Nanobody variants against a fructose transporter IIA subunit

The target is the PTS fructose transporter subunit IIA from Oceanobacillus, part of a bacterial system that couples sugar uptake to phosphorylation; the chain used here may be one domain of it. Its sequence is: MSDKDLLKSAYISLHENLASKQAVFERIAEIAVNNHITGCKNEIINGLFQRENQSTTGFLDGFAIPHVISETVNHASVFILKNEEGIDWESLDGQETIFFIALLIPEKSQSHHLKLLSAIARLLMDEEIRQKLLQATDKEEISNLLTPAVCNR

The binder is a nanobody, a single antibody domain of 125 residues, numbered here sequentially along the chain. The starting design reads: QVQLVESGGGSVQAGGSLRLSCAASGNTSSLKRMGWFRQGPGKEREGVASINTQTGSAYYTDSVKGRFTISQDNAKNTIYLQMNSLKPEDTAMYFCAGALRNRYRVLDPENYDYWGRGTQVTVSS

Modelled complex:
Amino acid sequence: MSDKDLLKSAYISLHENLASKQAVFERIAEIAVNNHITGCKNEIINGLFQRENQSTTGFLDGFAIPHVISETVNHASVFILKNEEGIDWESLDGQETIFFIALLIPEKSQSHHLKLLSAIARLLMDEEIRQKLLQATDKEEISNLLTPAVCNR
Amino acid sequence: QVQLVESGGGSVQAGGSLRLSCAASGNTSSLKRMGWFRQGPGKEREGVASINTQTGSAYYTDSVKGRFTISQDNAKNTIYLQMNSLKPEDTAMYFCAGALRNRYRVLDPENYDYWGRGTQVTVSS
């Protein structure tokens, strides 16, 4: 499985108008099913909630990194949702979330792919990267900004 | 097109409580977020508490967490700020604000479109 398959144009959705955490998780699972990442929509949604209920995946400055490790995930995948309005994600910096970088991780390769989560988090520590992601208007720009984390360089 | 009117300010001794109210009138259904801001002498206006009018989710600046509670009564188009365990450093002009868009920086005054005239809160030691 190639690292270049982690983030495809089909996994990026800008201009979402989602109203709740439930809706965000349903949208992630829908994209995953439509792209054959999983056959089990409800298990992905439940897994995302179970992970989120342990501790927030809210990050900084309007970002969150929801993620789940699941037997039902065929290969590791990264999804980007940019929402028009803020959604409460219980982020510790006291902000809501509009930019979701979601990770679905197969159980068999979880140790390998948890480094991906760390790489994404480290990339998002750069304020300039966060601002460019928030301002991006097309999917190619998003992909290029995330390349250092999602591709082996 | 939206007017915001604060009330409930006044003077109280440290450790006391006050409840602020903000009544909204006009095209109030357009407000997606409302909040309380304050400005002390010689200081910039800062966010105190914010509420998403659609979900009821509330946010607070660190210095008031556990002491202040924001709430809403959508039937009356009113938000409240219950202020408990007041300290002299809480002394400020308190402003109600409303936003047409629910932007993610919920305590940033630049994200609010409508403002009240303010109500003074004075906490004596």

The site on the target is mostly loop. It carries several acidic residues, Asp61, Glu84, Glu85, Asp88 and Glu96, with glycines at 62, 86 and 94 and a nonpolar patch formed by Ile98 and, from a helix, Leu134. The nanobody meets it with all three of its binding loops. In the first, Lys32 and Arg33 form salt bridges with the target's Glu85 and Glu96. In the second, Ser57 and Tyr59 reach Asp88, and Tyr59 also reaches Glu96. In the third, Asn102 sits by Glu85 and Gly86, Tyr104 covers the nonpolar patch, and Val106 rests against Glu96. All of this, structures and outcomes alike, is computed by a structure prediction model rather than measured, and real binding may differ.

The first variant joins three swaps, S57T/Y104F/R105K. In the starting design, Ser57 hydrogen-bonds to the target's Asp88, Tyr104 lies against Asp61, Gly62, Glu96 and Ile98, and Arg105 makes only slight contact with Asp61 and Gln95. Looking at S57T/Y104F/R105K, the predicted binding verdict is strongly favorable, and all three swaps are carried forward. Thr57 trades the hydrogen bond for packing against Asp88, Phe104 keeps the old contacts and adds Gln95, and Lys105 still makes only slight contact. A plausible reason is that the ring at 104, without its polar hydroxyl, suits the nonpolar patch better, though the three swaps are not separated.

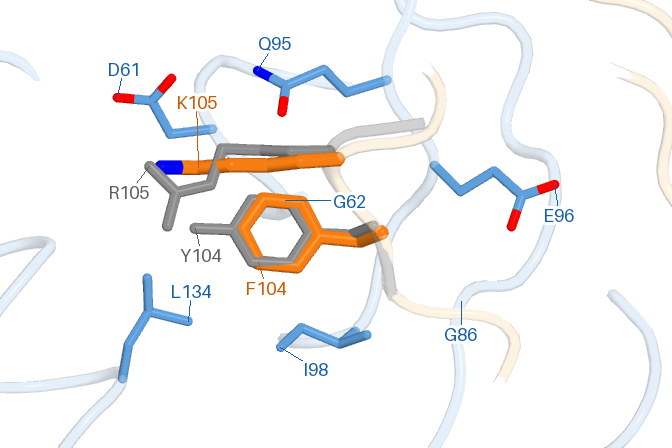
Y104F and R105K in close-up, old side chains gray, new ones orange, and target residues including Asp61, Gln95, Glu96 and Ile98 in blue. Here and below, any dashes link polar atoms that lie close in one sampled model; the text counts only contacts that most of the models share.

Next comes N102L, in the third loop. In the working design, the Asn102 side chain hydrogen-bonds to the backbone of the target's Gly86 and to Glu96, while its own backbone bonds to Glu85 and Gly86. The swap is predicted to be strongly destabilizing for binding, and Asn102 stays. The model no longer places the nanobody with confidence, so there are no new contacts to read. Leucine cannot form side-chain hydrogen bonds, which probably matters in so polar a spot.

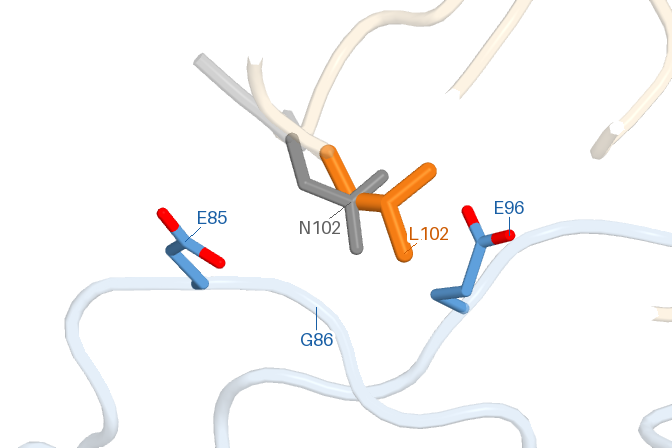
N102L in close-up, with the target's Glu85, Gly86 and Glu96.

V106Y is a single swap near the end of the same loop, where Val106 packs against the target's Glu96. Under the V106Y variant, interaction with the target is predicted to be heavily disfavoured, and valine is kept. Again the model settles on no reliable placement. Tyrosine is much larger than valine, and the likeliest problem is lack of room.

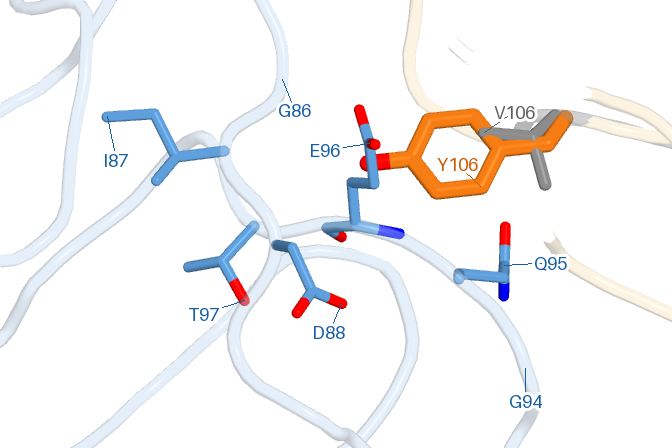
V106Y laid onto the earlier design's pose, with the target's Gly94, Gln95, Glu96 and Thr97 among the residues drawn.

Y59I/N102G/K105R changes two residues with substantial contacts and one without. Tyr59 hydrogen-bonds to the target's Asp88 and Glu96 and packs on Gly94 and Glu96; Asn102 has the contacts already described; Lys105 only grazes Gln95. The model rates this variant as markedly affinity-lowering, and the working design is unchanged. The binding pose is lost. Isoleucine and glycine both lack the polar side-chain groups they replace, a likely cause, but the swaps cannot be told apart.

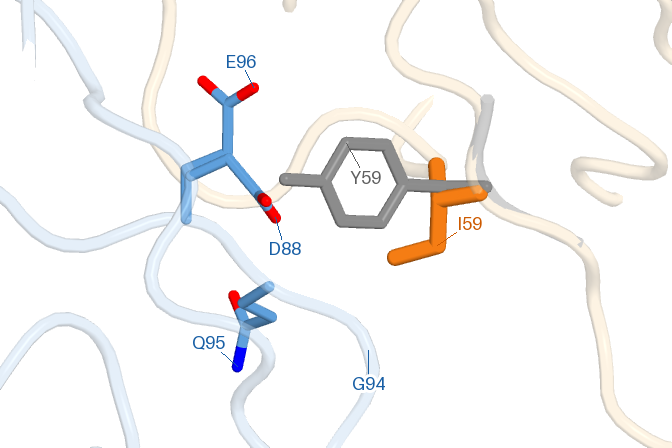
Y59I laid onto the earlier design's pose, with the target's Asp88, Gly94, Gln95 and Glu96.

Y59L/F104H/V106A also touches three positions. Besides Tyr59, it replaces Phe104, which packs on the target's Asp61, Gly62, Gln95, Glu96 and Ile98, and Val106, which packs on Glu96. What happens to predicted binding with this combination is that it goes down sharply, so none of it is kept. No trustworthy arrangement at the site remains. The variant removes hydrogen-bonding ability at 59 and nonpolar surface at 104 and 106, and any of these losses could contribute.

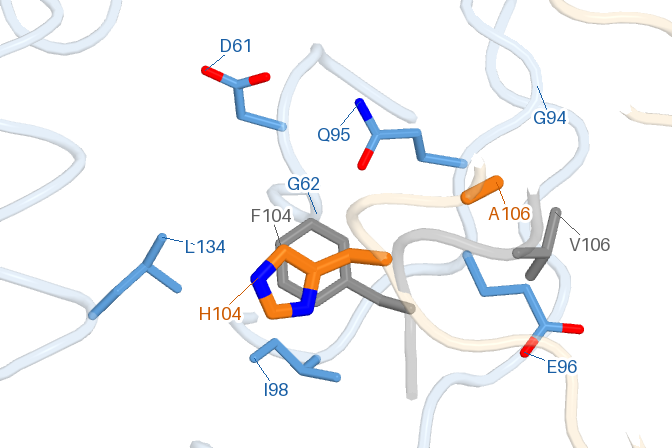
F104H and V106A in close-up, with the target's Asp61, Gly62, Glu96, Ile98 and Leu134 among the residues drawn.

With R33N/N52R/K105S, attention moves partly to the first loop. Arg33 forms a salt bridge with the target's Glu96, whereas Asn52 and Lys105 have only marginal contacts, with Glu96 and Gln95. Looking at R33N/N52R/K105S, the computed binding verdict is deeply unfavorable, and the working design stands. The interface cannot be modelled with confidence. Asparagine has no charge to pair with Glu96, which may be the main loss, although the other two swaps cannot be excluded.

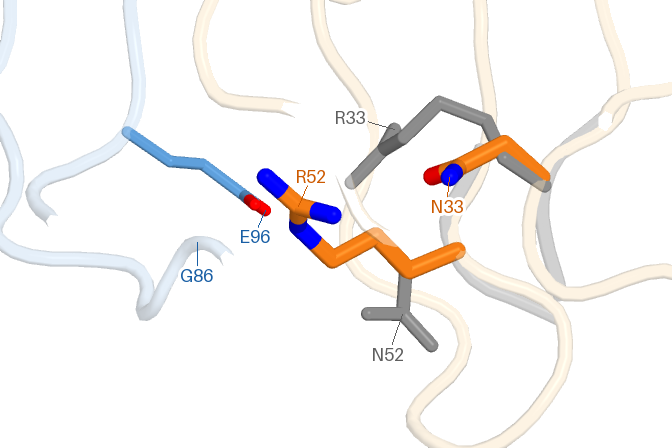
N52R and R33N laid onto the earlier design's pose, with the target's Gly86 and Glu96.

R101F is a single swap in the third loop. The Arg101 side chain hydrogen-bonds to the backbone of the target's Glu84. The change is expected to be severely destabilizing for binding, and arginine remains. The model gives no dependable pose. Phenylalanine can neither replace that hydrogen bond nor offer a positive charge to this acidic stretch.

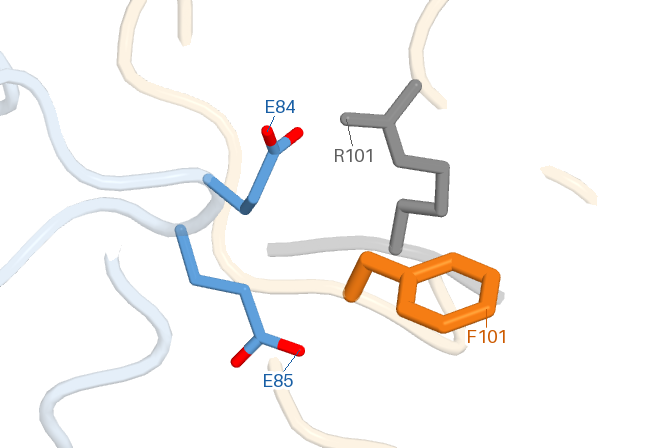
R101F in close-up, with the target's Glu84 and Glu85.

N102V returns to the position beside the target's Glu85 and Gly86, where asparagine still makes its side-chain hydrogen bonds to Gly86 and Glu96. Under the N102V variant, interaction with the target is predicted to be strongly disfavoured, and asparagine is retained. Confidence in the pose collapses, as it does with leucine here. Both replacements are nonpolar, which fits the idea that this position needs a polar side chain.

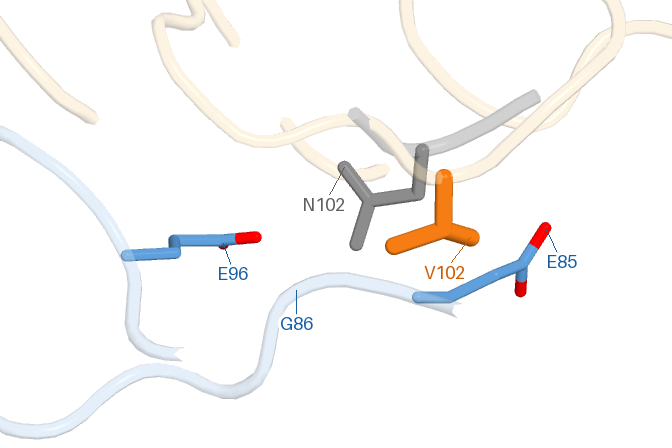
N102V laid onto the earlier design's pose, with the target's Glu85, Gly86 and Glu96.

F104N places a small polar side chain where Phe104 covers Asp61, Gly62, Gln95, Glu96 and Ile98 of the target. The predicted effect is heavily affinity-lowering, and phenylalanine stays. This time there is a pose to inspect, but it has shifted. Asn104 touches only Ile98, and the salt bridges from Lys32 to Glu85 and from Arg33 to Glu96 are gone. Asn52 and Arg101 pick up new contacts, which evidently do not compensate. The nonpolar ring probably helps hold the nanobody in place.

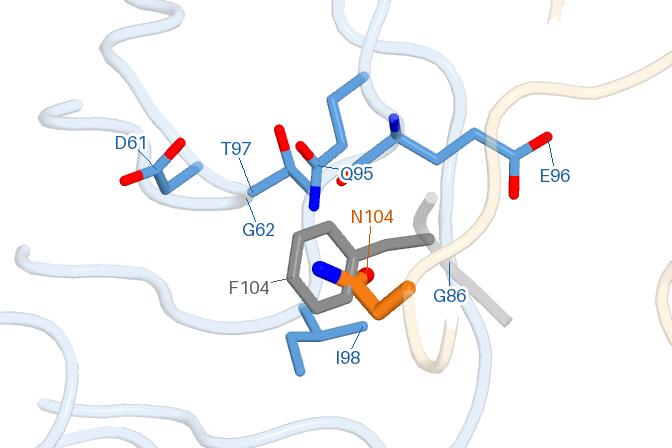
F104N in close-up, with the target's Asp61, Gly62, Gln95, Glu96 and Ile98 among the residues drawn.

N102R puts a long, positively charged side chain at 102, in place of the asparagine that bonds to the target's Gly86 and Glu96. What happens to predicted binding with N102R is that it goes up clearly, and Arg102 joins the working design. Its side chain forms a salt bridge with Glu85 and still hydrogen-bonds to the backbone of Gly86; the bond to Glu96 is lost, as is Tyr59's packing on Gly94. The new charge pairing with Glu85 is the likely source of the gain.

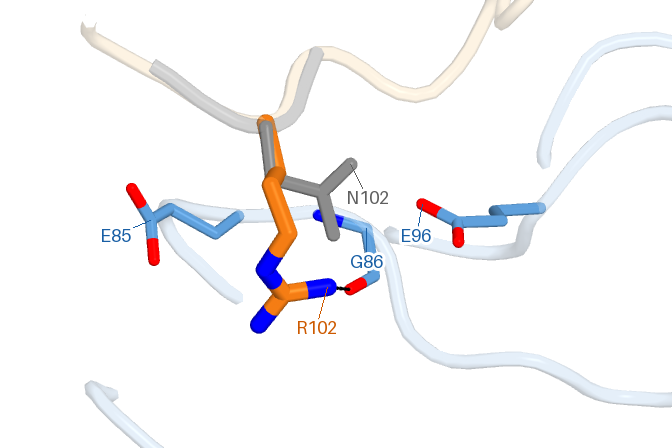
N102R in close-up, with the target's Glu85, Gly86 and Glu96.

K32H/R33H/V106Q alters both basic residues of the first loop along with Val106. Lys32 pairs with the target's Glu85 and Arg33 with Glu96, while Val106 packs on Glu96 and bonds to Gln95 through its backbone. Looking at K32H/R33H/V106Q, the modelled binding verdict is very unfavorable, and nothing is carried forward. No convincing pose survives. Histidine is mostly uncharged at neutral pH, so weakened charge pairing is a reasonable suspect, with the share of V106Q unknown.

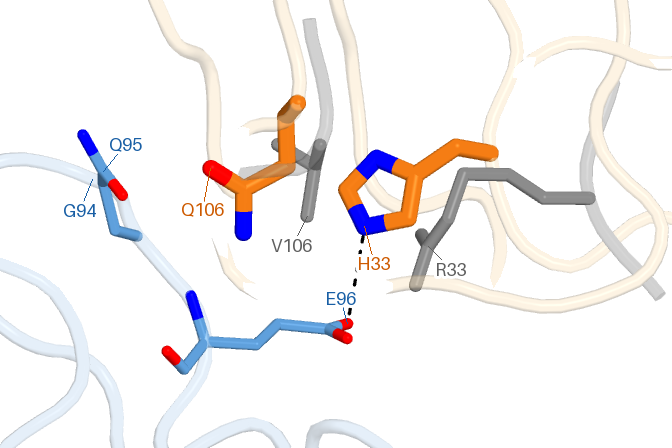
V106Q and R33H in close-up, with the target's Gly94, Gln95 and Glu96.

R103Y/F104Y/K105N changes three neighbours in the third loop. Arg103 makes slight contact with the target's Glu96, Phe104 packs on Asp61, Gly62, Glu96, Ile98 and Leu134, and Lys105 brushes Gln95. The combination is predicted to be destabilizing for binding, a plain loss rather than a collapse, and the working design does not change. Tyr104 keeps every contact of Phe104, and Tyr103 gains packing on Ile98, but Arg102 loses its backbone hydrogen bond to Glu85. Two positive charges also disappear beside an acidic surface, which may contribute.

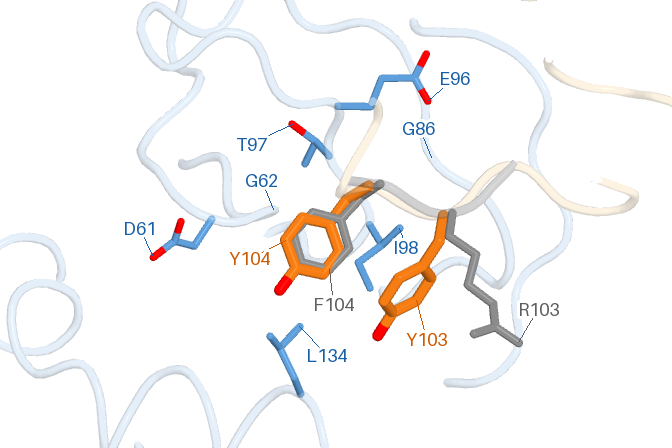
F104Y and R103Y in close-up, with the target's Asp61, Gly62, Glu96, Ile98 and Leu134 among the residues drawn.

T57K is a single swap in the second loop, where Thr57 packs on the target's Asp88. Under the T57K variant, interaction with the target is predicted to be clearly favoured, and Lys57 is carried forward. It still packs on Asp88 and adds a salt bridge to it, while Arg101 gains one with Glu84. Opposite charges meeting at Asp88 are the simplest explanation.

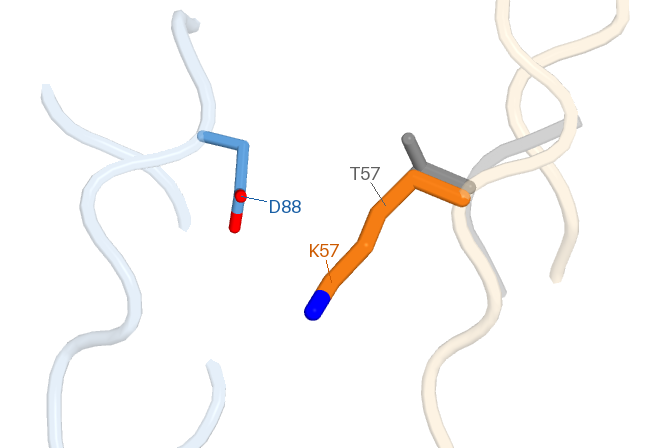
T57K in close-up, with the target's Asp88.

F104L keeps position 104 nonpolar but removes the aromatic ring that lies over the target's Asp61, Gly62, Glu96, Ile98 and Leu134. The model marks the swap as strongly affinity-lowering, and Phe104 remains. The pose is no longer confident. Leucine is smaller and not aromatic, so it probably fills the patch less well.

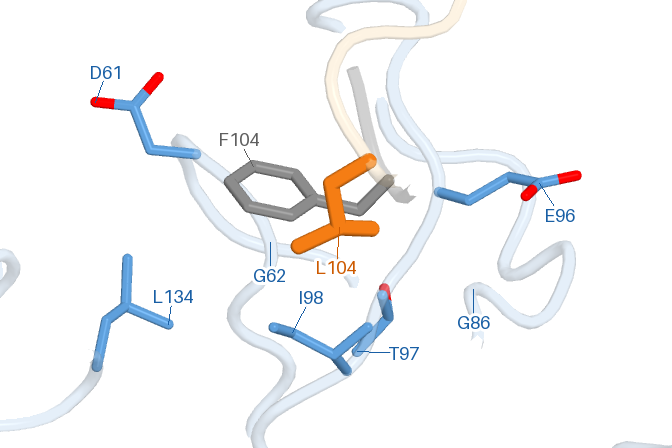
F104L laid onto the earlier design's pose, with the target's Asp61, Gly62, Glu96, Ile98 and Leu134 among the residues drawn.

Y59W exchanges one large aromatic residue for another at a position where Tyr59 hydrogen-bonds to the target's Asp88 and Glu96 and packs on Glu96. What happens to predicted binding with Y59W is that it goes down steeply, and tyrosine stays. Trp59 packs on Asp88, Gly94 and Glu96, and Arg102 regains a side-chain bond to the backbone of Gly86, yet both of Tyr59's hydrogen bonds are gone. Their loss is the likely cause.

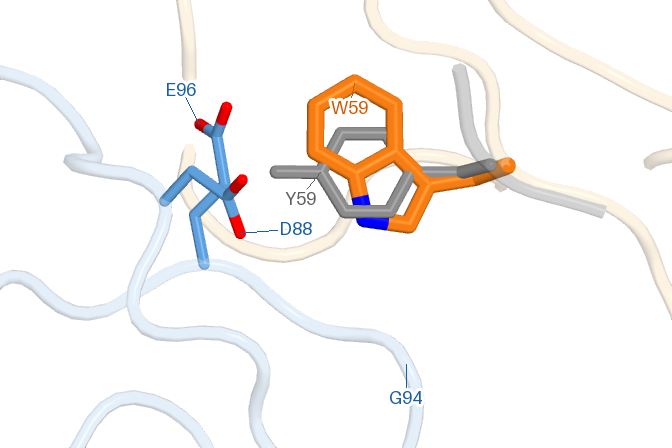
Y59W in close-up, with the target's Asp88, Gly94 and Glu96.

The best design overall is therefore the one reached with T57K. Relative to the start it carries S57K, N102R, Y104F and R105K, and it is predicted to bind far better. Its sequence is: QVQLVESGGGSVQAGGSLRLSCAASGNTSSLKRMGWFRQGPGKEREGVASINTQTGKAYYTDSVKGRFTISQDNAKNTIYLQMNSLKPEDTAMYFCAGALRRRFKVLDPENYDYWGRGTQVTVSS

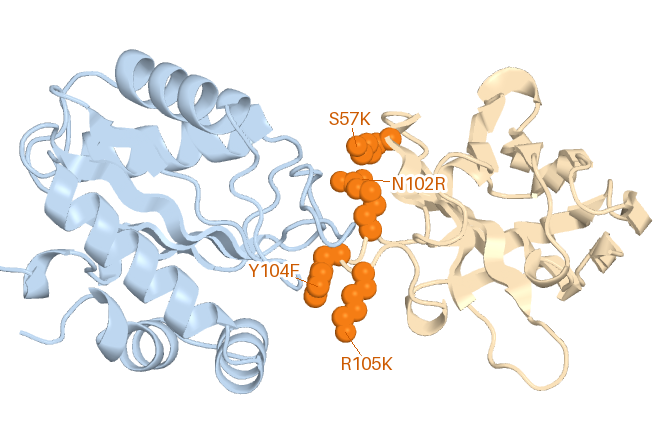
The whole final complex, target pale blue and binder pale orange, with the side chains that differ from the start shown as orange spheres.

What the predictions favor on this target is positive charge around the acidic loops and an aromatic anchor on the nonpolar patch. The clearest evidence for charge comes from positions 102 and 57: arginine at 102 pairs with the target's Glu85 and lysine at 57 with Asp88, and each improves the prediction on its own. Nonpolar leucine or valine at 102 is best avoided. Arg101, beside Glu84, does not tolerate phenylalanine. Lys32 and Arg33 appear worth keeping for their salt bridges to Glu85 and Glu96, but they were only changed alongside other residues, so that advice is less certain.

Position 104 favors phenylalanine against Ile98, Leu134 and their neighbours; asparagine and leucine each fail alone. Tyrosine keeps the contacts, and whether it is truly inferior is not isolated. Position 59 needs tyrosine, which combines an aromatic ring with hydrogen bonds to Asp88 and Glu96; tryptophan packs there but loses those bonds. Position 106 favors the modest, nonpolar valine over the bulky tyrosine, while alanine and glutamine were seen only in combinations. Positions 103 and 105 touch the target lightly and were never changed alone, so they support no firm rule.